# Ranking Antibody Edits Against a BrnT Family Toxin

An aspartate on a loop of the target, a BrnT family toxin from the Terrabacteria group, touches both chains of an antibody Fv. The site also includes other acidic residues and a hydrophobic strand surface.

Target sequence: MGGVALVRLPVAYKWNRTYTLRMRIEWDQRKNRANVRKHQLDFADAWKVFLRPLLVALDERSGLEFPEDRLIGIGMLDETRNVVIVFTELNEDVIRVISLRKALAHERERYQEAFRDEFGSV

Starting design: VH: QVQLVQSGAEVKKPGASVKVSCKAFGYTSLLFTIHWVRQAPGQGLEWVGWILMLFGVTNYAQKFQGRVTMTRDTSISTAYMELSRLRSDDTAVYYCARRKGDTYALAIWGQGTMVTVSS VL: DIQMTQSPSSVSASVGDRVTIACRASESISNFLNWYQQRPGKAPQLLIYAASSLQSGVPSRFSGSGSGTDFTLTINSLQPEDFATYYCQQSSSYPKTFGGGTKLEIK

Predicted starting complex, target first:
Amino acid sequence: MGGVALVRLPVAYKWNRTYTLRMRIEWDQRKNRANVRKHQLDFADAWKVFLRPLLVALDERSGLEFPEDRLIGIGMLDETRNVVIVFTELNEDVIRVISLRKALAHERERYQEAFRDEFGSV
Amino acid sequence: QVQLVQSGAEVKKPGASVKVSCKAFGYTSLLFTIHWVRQAPGQGLEWVGWILMLFGVTNYAQKFQGRVTMTRDTSISTAYMELSRLRSDDTAVYYCARRKGDTYALAIWGQGTMVTVSS
Amino acid sequence: DIQMTQSPSSVSASVGDRVTIACRASESISNFLNWYQQRPGKAPQLLIYAASSLQSGVPSRFSGSGSGTDFTLTINSLQPEDFATYYCQQSSSYPKTFGGGTKLEIK
């Protein structure tokens, strides 16, 4: 089972405009169009998810159903929208977004619990 | 410019634990994985697992599940691998390495850390 | 687990020779096959990724071929620095397994 962590972005993101990342976000435009049709969310907005605390785990299908390690994140698209993002890390500075959708009730509860555990107890 | 530097050799008794460090230089981002691979004397290479520095997400080979713990300290760009309940057959050089994109080839390697487990 | 079988386990050759090393996977790994060189007392170094792509800085005398289960590393016109142990590795599924190695010795 892979590790699970809720993280804040590096200090530079926390104090600066987070879209000034050295990190690039890319995607397959056909997959994005399908995602927009299915979930009404555009991968072009995915960078916003990385500006806020993100609970990340390894997609357990990694190295079984597909050779790459896919990560599943539960995070916030903005101050109100809790989302699930599936992505892979391609190299030091590049993330490929695979899916972006609204979080389900149990996913929101998991995110809220992790947030309280990480930030509420300090 | 990019390099990985590991902690020094260790001698341990059976049943003890060892913690090897791997410091990454030349990185300005923590968005990368560190893999751990070991090599027993005179033998081949064996993958142990990885940790994604930014998020702390890990993936361990089943053989080591329950005995290995990978952590990191993001403030000093350092990954750690701890192996517990050591046995003599854990004697090996332990390497950290960074993968090349989605090919999972290991393009950058640390110098290795010899861990000797002897009674 | 995917088993990786290398052959031969060792080979003796002269500078200028051509050497071929084989690697076989126990099931299809598409082109997710990597080759490493390890000189005595040193860490491994990546030579070839994705079966046939040369890593930056690797001399063109190294080449890789194959897909599926059968793969080959070829070294043309051996140089003194090529005497080392060579490992293949599959990166298709976990655990990422290595072959047993092929030791290339000068003769």

All structures and effects described here are computed, not measured. Numbering is sequential along each chain.

The aspartate is target D69, which initially hydrogen-bonds with heavy-chain W50 and light-chain Y94. Each trial edits the baseline, meaning the best design so far, and is compared with it.

## Trial 1: Light-chain Y94T

How should the light-chain Y94T variant rank against the baseline in predicted binding?

Result: Far below it. In CDR-L3, the tyrosine lies against target S62, G63 and D69, hydrogen-bonding to D69 and, through its backbone, to G63. With threonine, the antibody cannot be placed reliably. The shorter side chain probably cannot replace the ring's surface or reach the aspartate. The baseline stays.

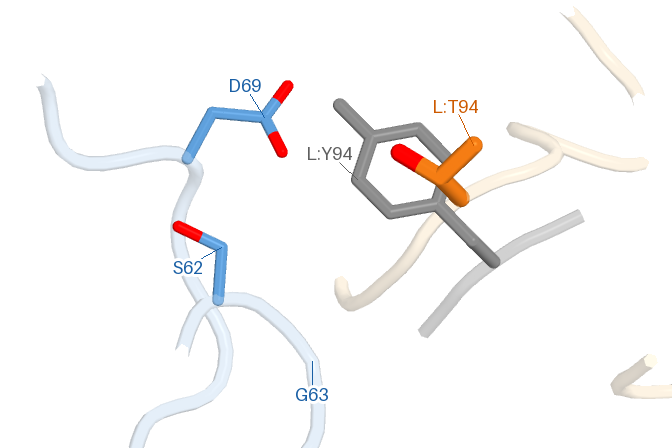
Light-chain Y94T, with the old side chain gray, the new one orange and target S62, G63 and D69 blue. In every panel, a dashed line is a polar contact in that particular model; a bond that most other predictions lack is treated as absent in the text.

## Trial 2: Heavy-chain N59M + light-chain F32Y + K96R

Does this combination reduce predicted affinity for the target?

Result: No, predicted affinity seems to increase. Heavy-chain M59 in CDR-H2 keeps the contact with target L58, and light-chain Y32 in CDR-L1 keeps that with target P67. Light-chain R96 in CDR-L3 grazes target P67, as the lysine does, and now D69 too.

Elsewhere, heavy-chain T33 gains a hydrogen bond to target E89, and heavy-chain R99 a salt bridge to target D69, while heavy-chain W50 and G101 lose hydrogen bonds. Methionine may suit a leucine neighbor better than asparagine does, but no edit is tested alone. All three carry forward.

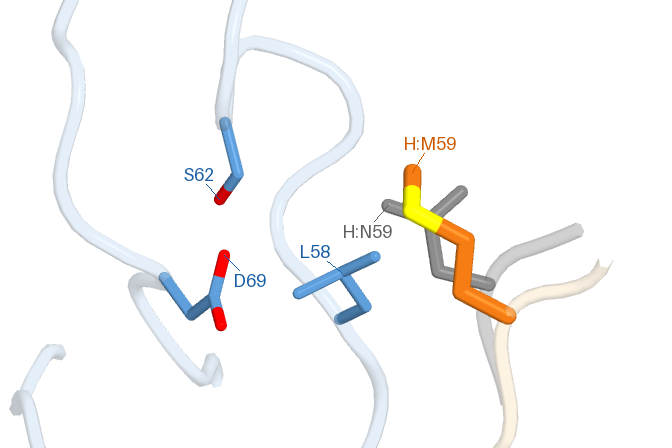
Heavy-chain N59M with target L58, S62 and D69.

## Trial 3: Light-chain Y94L

Would leaving light-chain Y94L off the panel mean missing a better binder?

Result: No, drop it; predicted binding declines sharply. The tyrosine contacts target G63 and hydrogen-bonds to target D69, whereas leucine yields no dependable model of the complex. Hydrophobic bulk alone appears insufficient, suggesting a need for the ring, its far-reaching hydroxyl, or both.

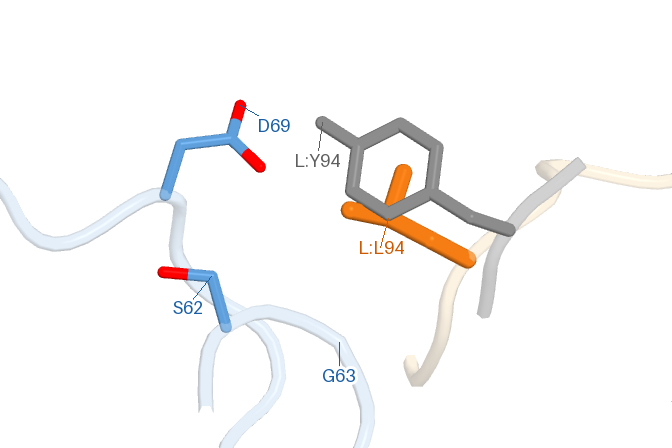
Light-chain Y94L with target S62, G63 and D69.

## Trial 4: Heavy-chain F32H + light-chain S93L + Y94T

What happens to affinity when these edits are introduced?

Result: Predicted affinity falls steeply. In the baseline, heavy-chain F32 in CDR-H1 only brushes target E89, and light-chain S93 only brushes target G63. The variant has no trustworthy placement and is set aside. Losing the tyrosine beside target D69 could suffice, given trial 1, but the other edits' effects are unknown.

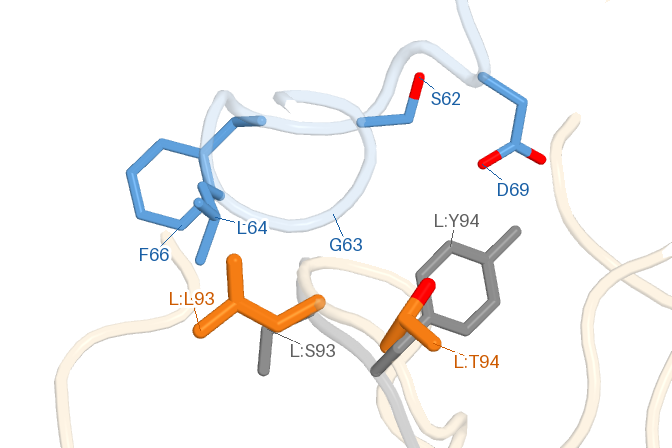
Light-chain S93L + Y94T with target S62, G63, L64, F66 and D69.

## Trial 5: Heavy-chain W50H + M59Y + G101V

Is complex formation favored or disfavored by these edits?

Result: Strongly disfavored in the prediction. In CDR-H2, heavy-chain W50 rests against target L58 and D69, and heavy-chain M59 against L58. Heavy-chain G101 in CDR-H3 skims target L90 and N91. After the edits, the binding arrangement is uncertain. Shrinking the tryptophan may remove useful surface, and either larger replacement may crowd its neighbors, but the causes cannot be separated. The baseline stays.

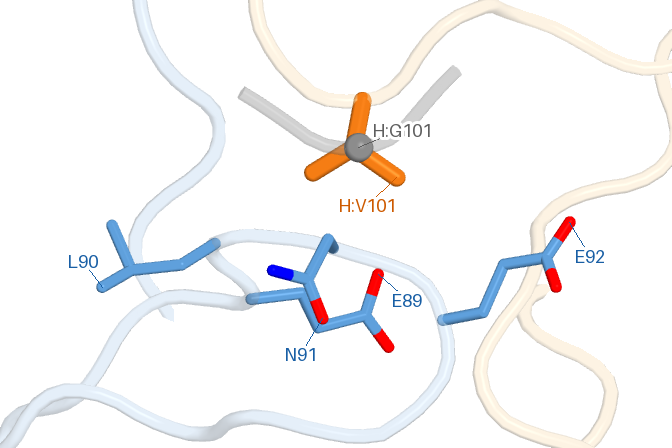
Heavy-chain G101V with target E89, L90, N91 and E92.

## Trial 6: Light-chain S92R

Where should light-chain S92R rank against the baseline in predicted binding?

Result: Above it. This CDR-L3 serine hardly reaches target G63 and P67. Arginine lies along target P67 and hydrogen-bonds to the backbone of target L64. Its length plausibly spans the gap to this loop, offering a carbon stem to the proline and a donor to a backbone carbonyl. The edit carries forward.

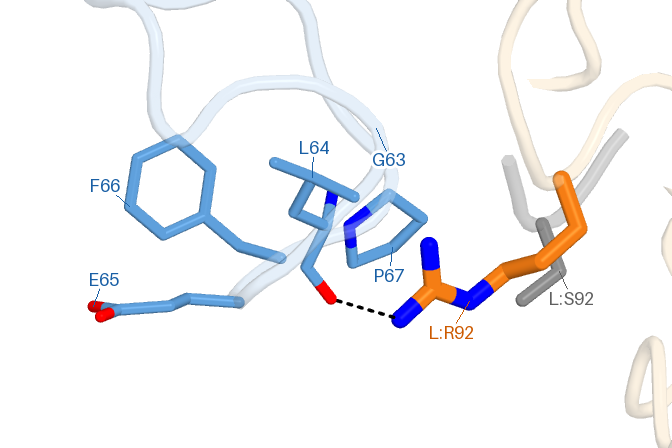
Light-chain S92R with the target loop from G63 to P67.

## Trial 7: Heavy-chain T33S + L54V + D102E

Do these edits reduce the binder's predicted affinity?

Result: No, predicted affinity seems steady. Heavy-chain T33S gives up a hydrogen bond to target E89, and heavy-chain L54V loses contact with target L9. In CDR-H3, heavy-chain D102E keeps a backbone hydrogen bond with target L90, adds packing there and forms a salt bridge with target R96. Gains and losses may cancel, or each may matter little. The baseline stays.

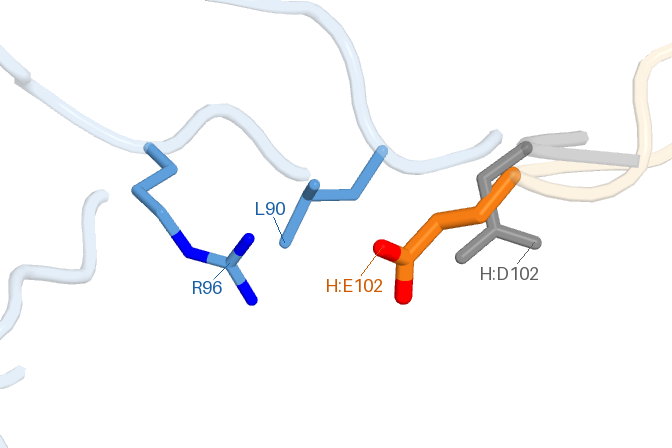
Heavy-chain D102E with target L90 and R96.

## Trial 8: Light-chain Y32G

Would a panel without light-chain Y32G be missing a better binder?

Result: No, drop it; predicted binding is far weaker. The tyrosine sits against target P67, while glycine makes no lasting contact. Heavy-chain R99 also loses its hydrogen bond to the backbone of target E89. Aromatic faces pair well with proline rings, so the edit probably removes a support for this target loop.

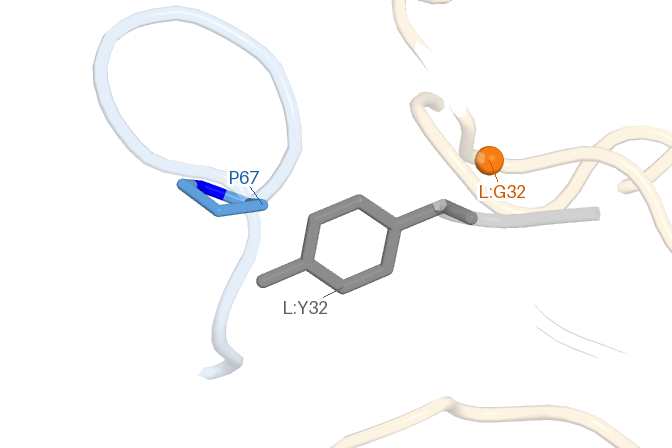
Light-chain Y32G with target P67.

## Trial 9: Heavy-chain L31W + M59W + light-chain Y94N

How does affinity respond when these edits enter the binder?

Result: Predicted affinity drops greatly. Heavy-chain L31 in CDR-H1 nestles among target M23, D93 and I95, heavy-chain M59 meets target L58, and light-chain Y94 bonds to target D69. The variant gives no reliable complex and is not kept. The tryptophans may be too bulky, although losing the tyrosine could explain the result by itself.

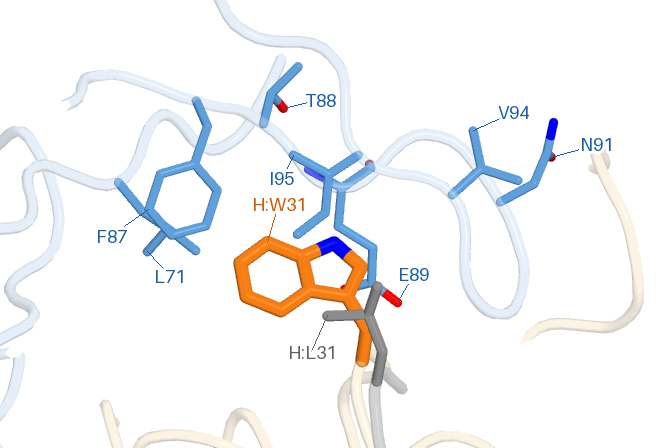
Heavy-chain L31W, laid onto the earlier design's pose, with target L71, F87, E89 and I95 among the residues drawn.

## Trial 10: Heavy-chain T33K

Does heavy-chain T33K favor or disfavor complex formation?

Result: Formation is predicted to be favored. The CDR-H1 threonine hydrogen-bonds to target E89. Lysine reaches target D69 as well and forms salt bridges with both acids. Heavy-chain R99 loses its own bridge to D69 but gains a hydrogen bond to the backbone of target L90. Positive charge suits this acidic patch, though the benefit may come from a larger side chain filling the space. The edit carries forward.

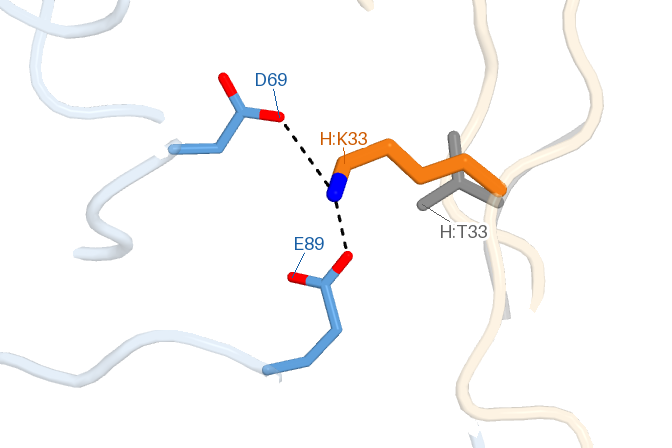
Heavy-chain T33K with target D69 and E89.

## Trial 11: Heavy-chain L30A + L54M + light-chain Y32G

What is the binding verdict on this combination?

Result: Unfavorable, with weaker predicted binding. Both heavy-chain leucines contact target Y19. The alanine makes no stable contact, and the methionine meets target M23 instead. Light-chain G32 again lets go of target P67, while heavy-chain Y104 and light-chain R92 lose contacts with the same loop. Trial 8 makes the glycine a likely contributor, though its share is unknown. The baseline stays.

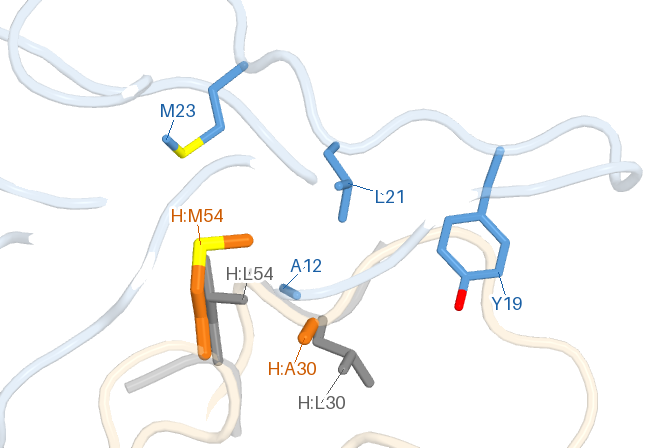
Heavy-chain L30A + L54M with target A12, Y19, L21 and M23.

## Trial 12: Heavy-chain V57M

How does heavy-chain V57M rank against the baseline in predicted binding?

Result: Far below it. The CDR-H2 valine lies along target strand residues V56, A57 and L58. Methionine keeps these neighbors and adds target L71, while heavy-chain L31 loses contact with target E92. The contacts do not explain so large a decline; perhaps compact, branched valine fits the strand with less strain. The edit is not kept.

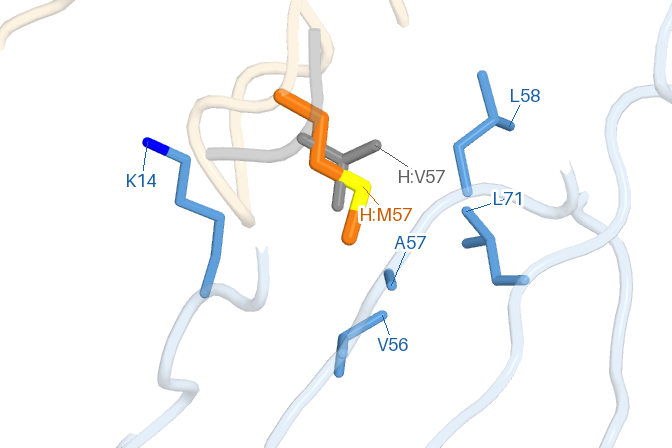
Heavy-chain V57M with target K14, V56, A57, L58 and L71.

## Trial 13: Light-chain S93A

Does light-chain S93A lower predicted affinity?

Result: No, predicted affinity seems about the same. Serine and alanine both make only glancing contact with target G63, so this CDR-L3 hydroxyl apparently contributes little. The baseline keeps serine.

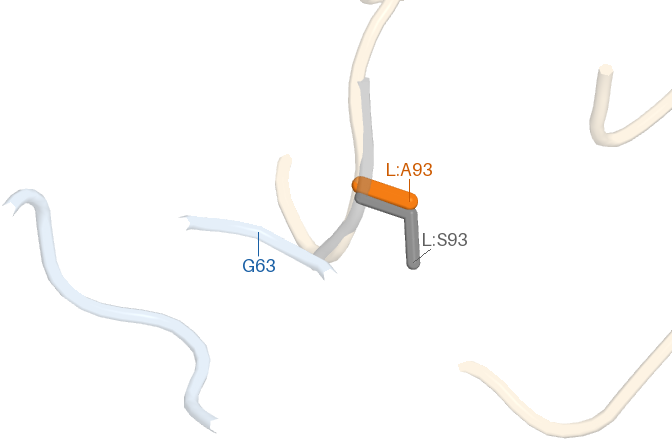
Light-chain S93A with target G63.

## Trial 14: Heavy-chain Y104N

Would omitting heavy-chain Y104N mean overlooking a better binder?

Result: No, it is predicted to bind about as well. The CDR-H3 tyrosine leans on target P67 and E68, whereas asparagine scarcely reaches P67. This ring seems dispensable, perhaps because light-chain Y32 and R92 already hold that loop. The baseline stays.

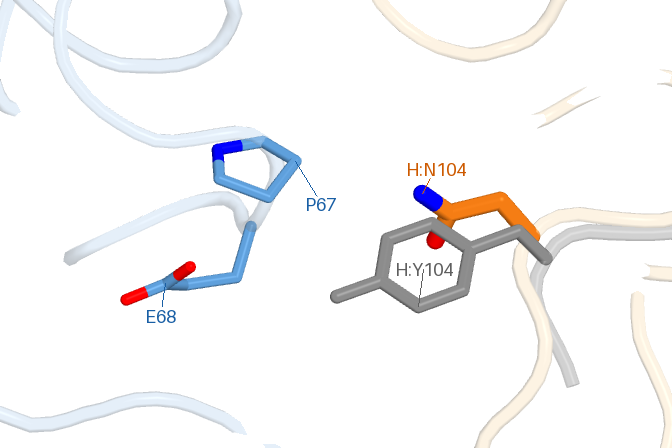
Heavy-chain Y104N with target P67 and E68.

## Trial 15: Heavy-chain K33Y

What happens to affinity with heavy-chain K33Y?

Result: Predicted affinity holds steady. Lysine's salt bridges to target D69 and E89 give way to tyrosine resting against E89. Heavy-chain R99 regains its bridge to D69 but loses hydrogen bonds to the target backbone. Positive charge at heavy-chain position 33 thus appears optional, perhaps because the ring fills the space while the arginine compensates. The baseline keeps lysine.

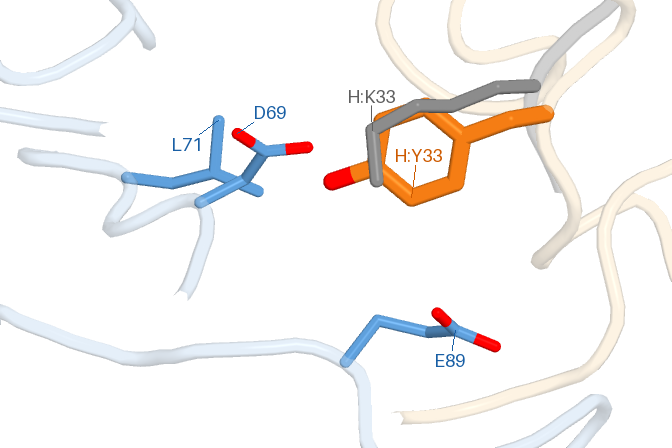
Heavy-chain K33Y with target D69, L71 and E89.

## Heavy-chain T33K + N59M + light-chain F32Y + S92R + K96R

The overall best design combines trials 2, 6 and 10. It is predicted to bind far better than the start, and its interface is modeled with confidence.

Final design: VH: QVQLVQSGAEVKKPGASVKVSCKAFGYTSLLFKIHWVRQAPGQGLEWVGWILMLFGVTMYAQKFQGRVTMTRDTSISTAYMELSRLRSDDTAVYYCARRKGDTYALAIWGQGTMVTVSS VL: DIQMTQSPSSVSASVGDRVTIACRASESISNYLNWYQQRPGKAPQLLIYAASSLQSGVPSRFSGSGSGTDFTLTINSLQPEDFATYYCQQSRSYPRTFGGGTKLEIK

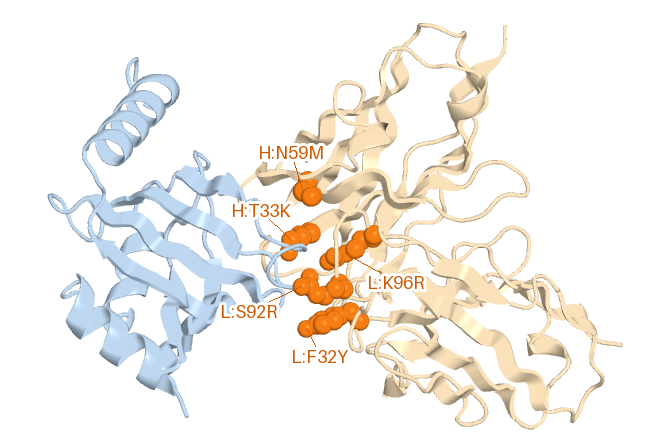
The whole final complex, with the target pale blue, the binder pale orange and side chains that differ from the start as orange spheres.

## What this target wants

Along the target loop from S62 to D69, the predictions favor light-chain Y94 bonding to the aspartate, an aromatic ring at light-chain position 32 against target P67, and light-chain R92 reaching the backbone.

Beside target D69 and E89, they favor lysine or tyrosine over threonine at heavy-chain position 33. Along the target strand from V56 to L58, they favor compact heavy-chain V57. Hydrophobic heavy-chain L31, W50, F55 and M59 also cover the target's strands, and heavy-chain R98 and R99 pair with target E92 and E89, though none is tested alone.

The predictions tolerate light-chain S93A and heavy-chain Y104N. They argue against replacing light-chain Y94, stripping the ring from light-chain position 32, or lengthening heavy-chain V57 to methionine.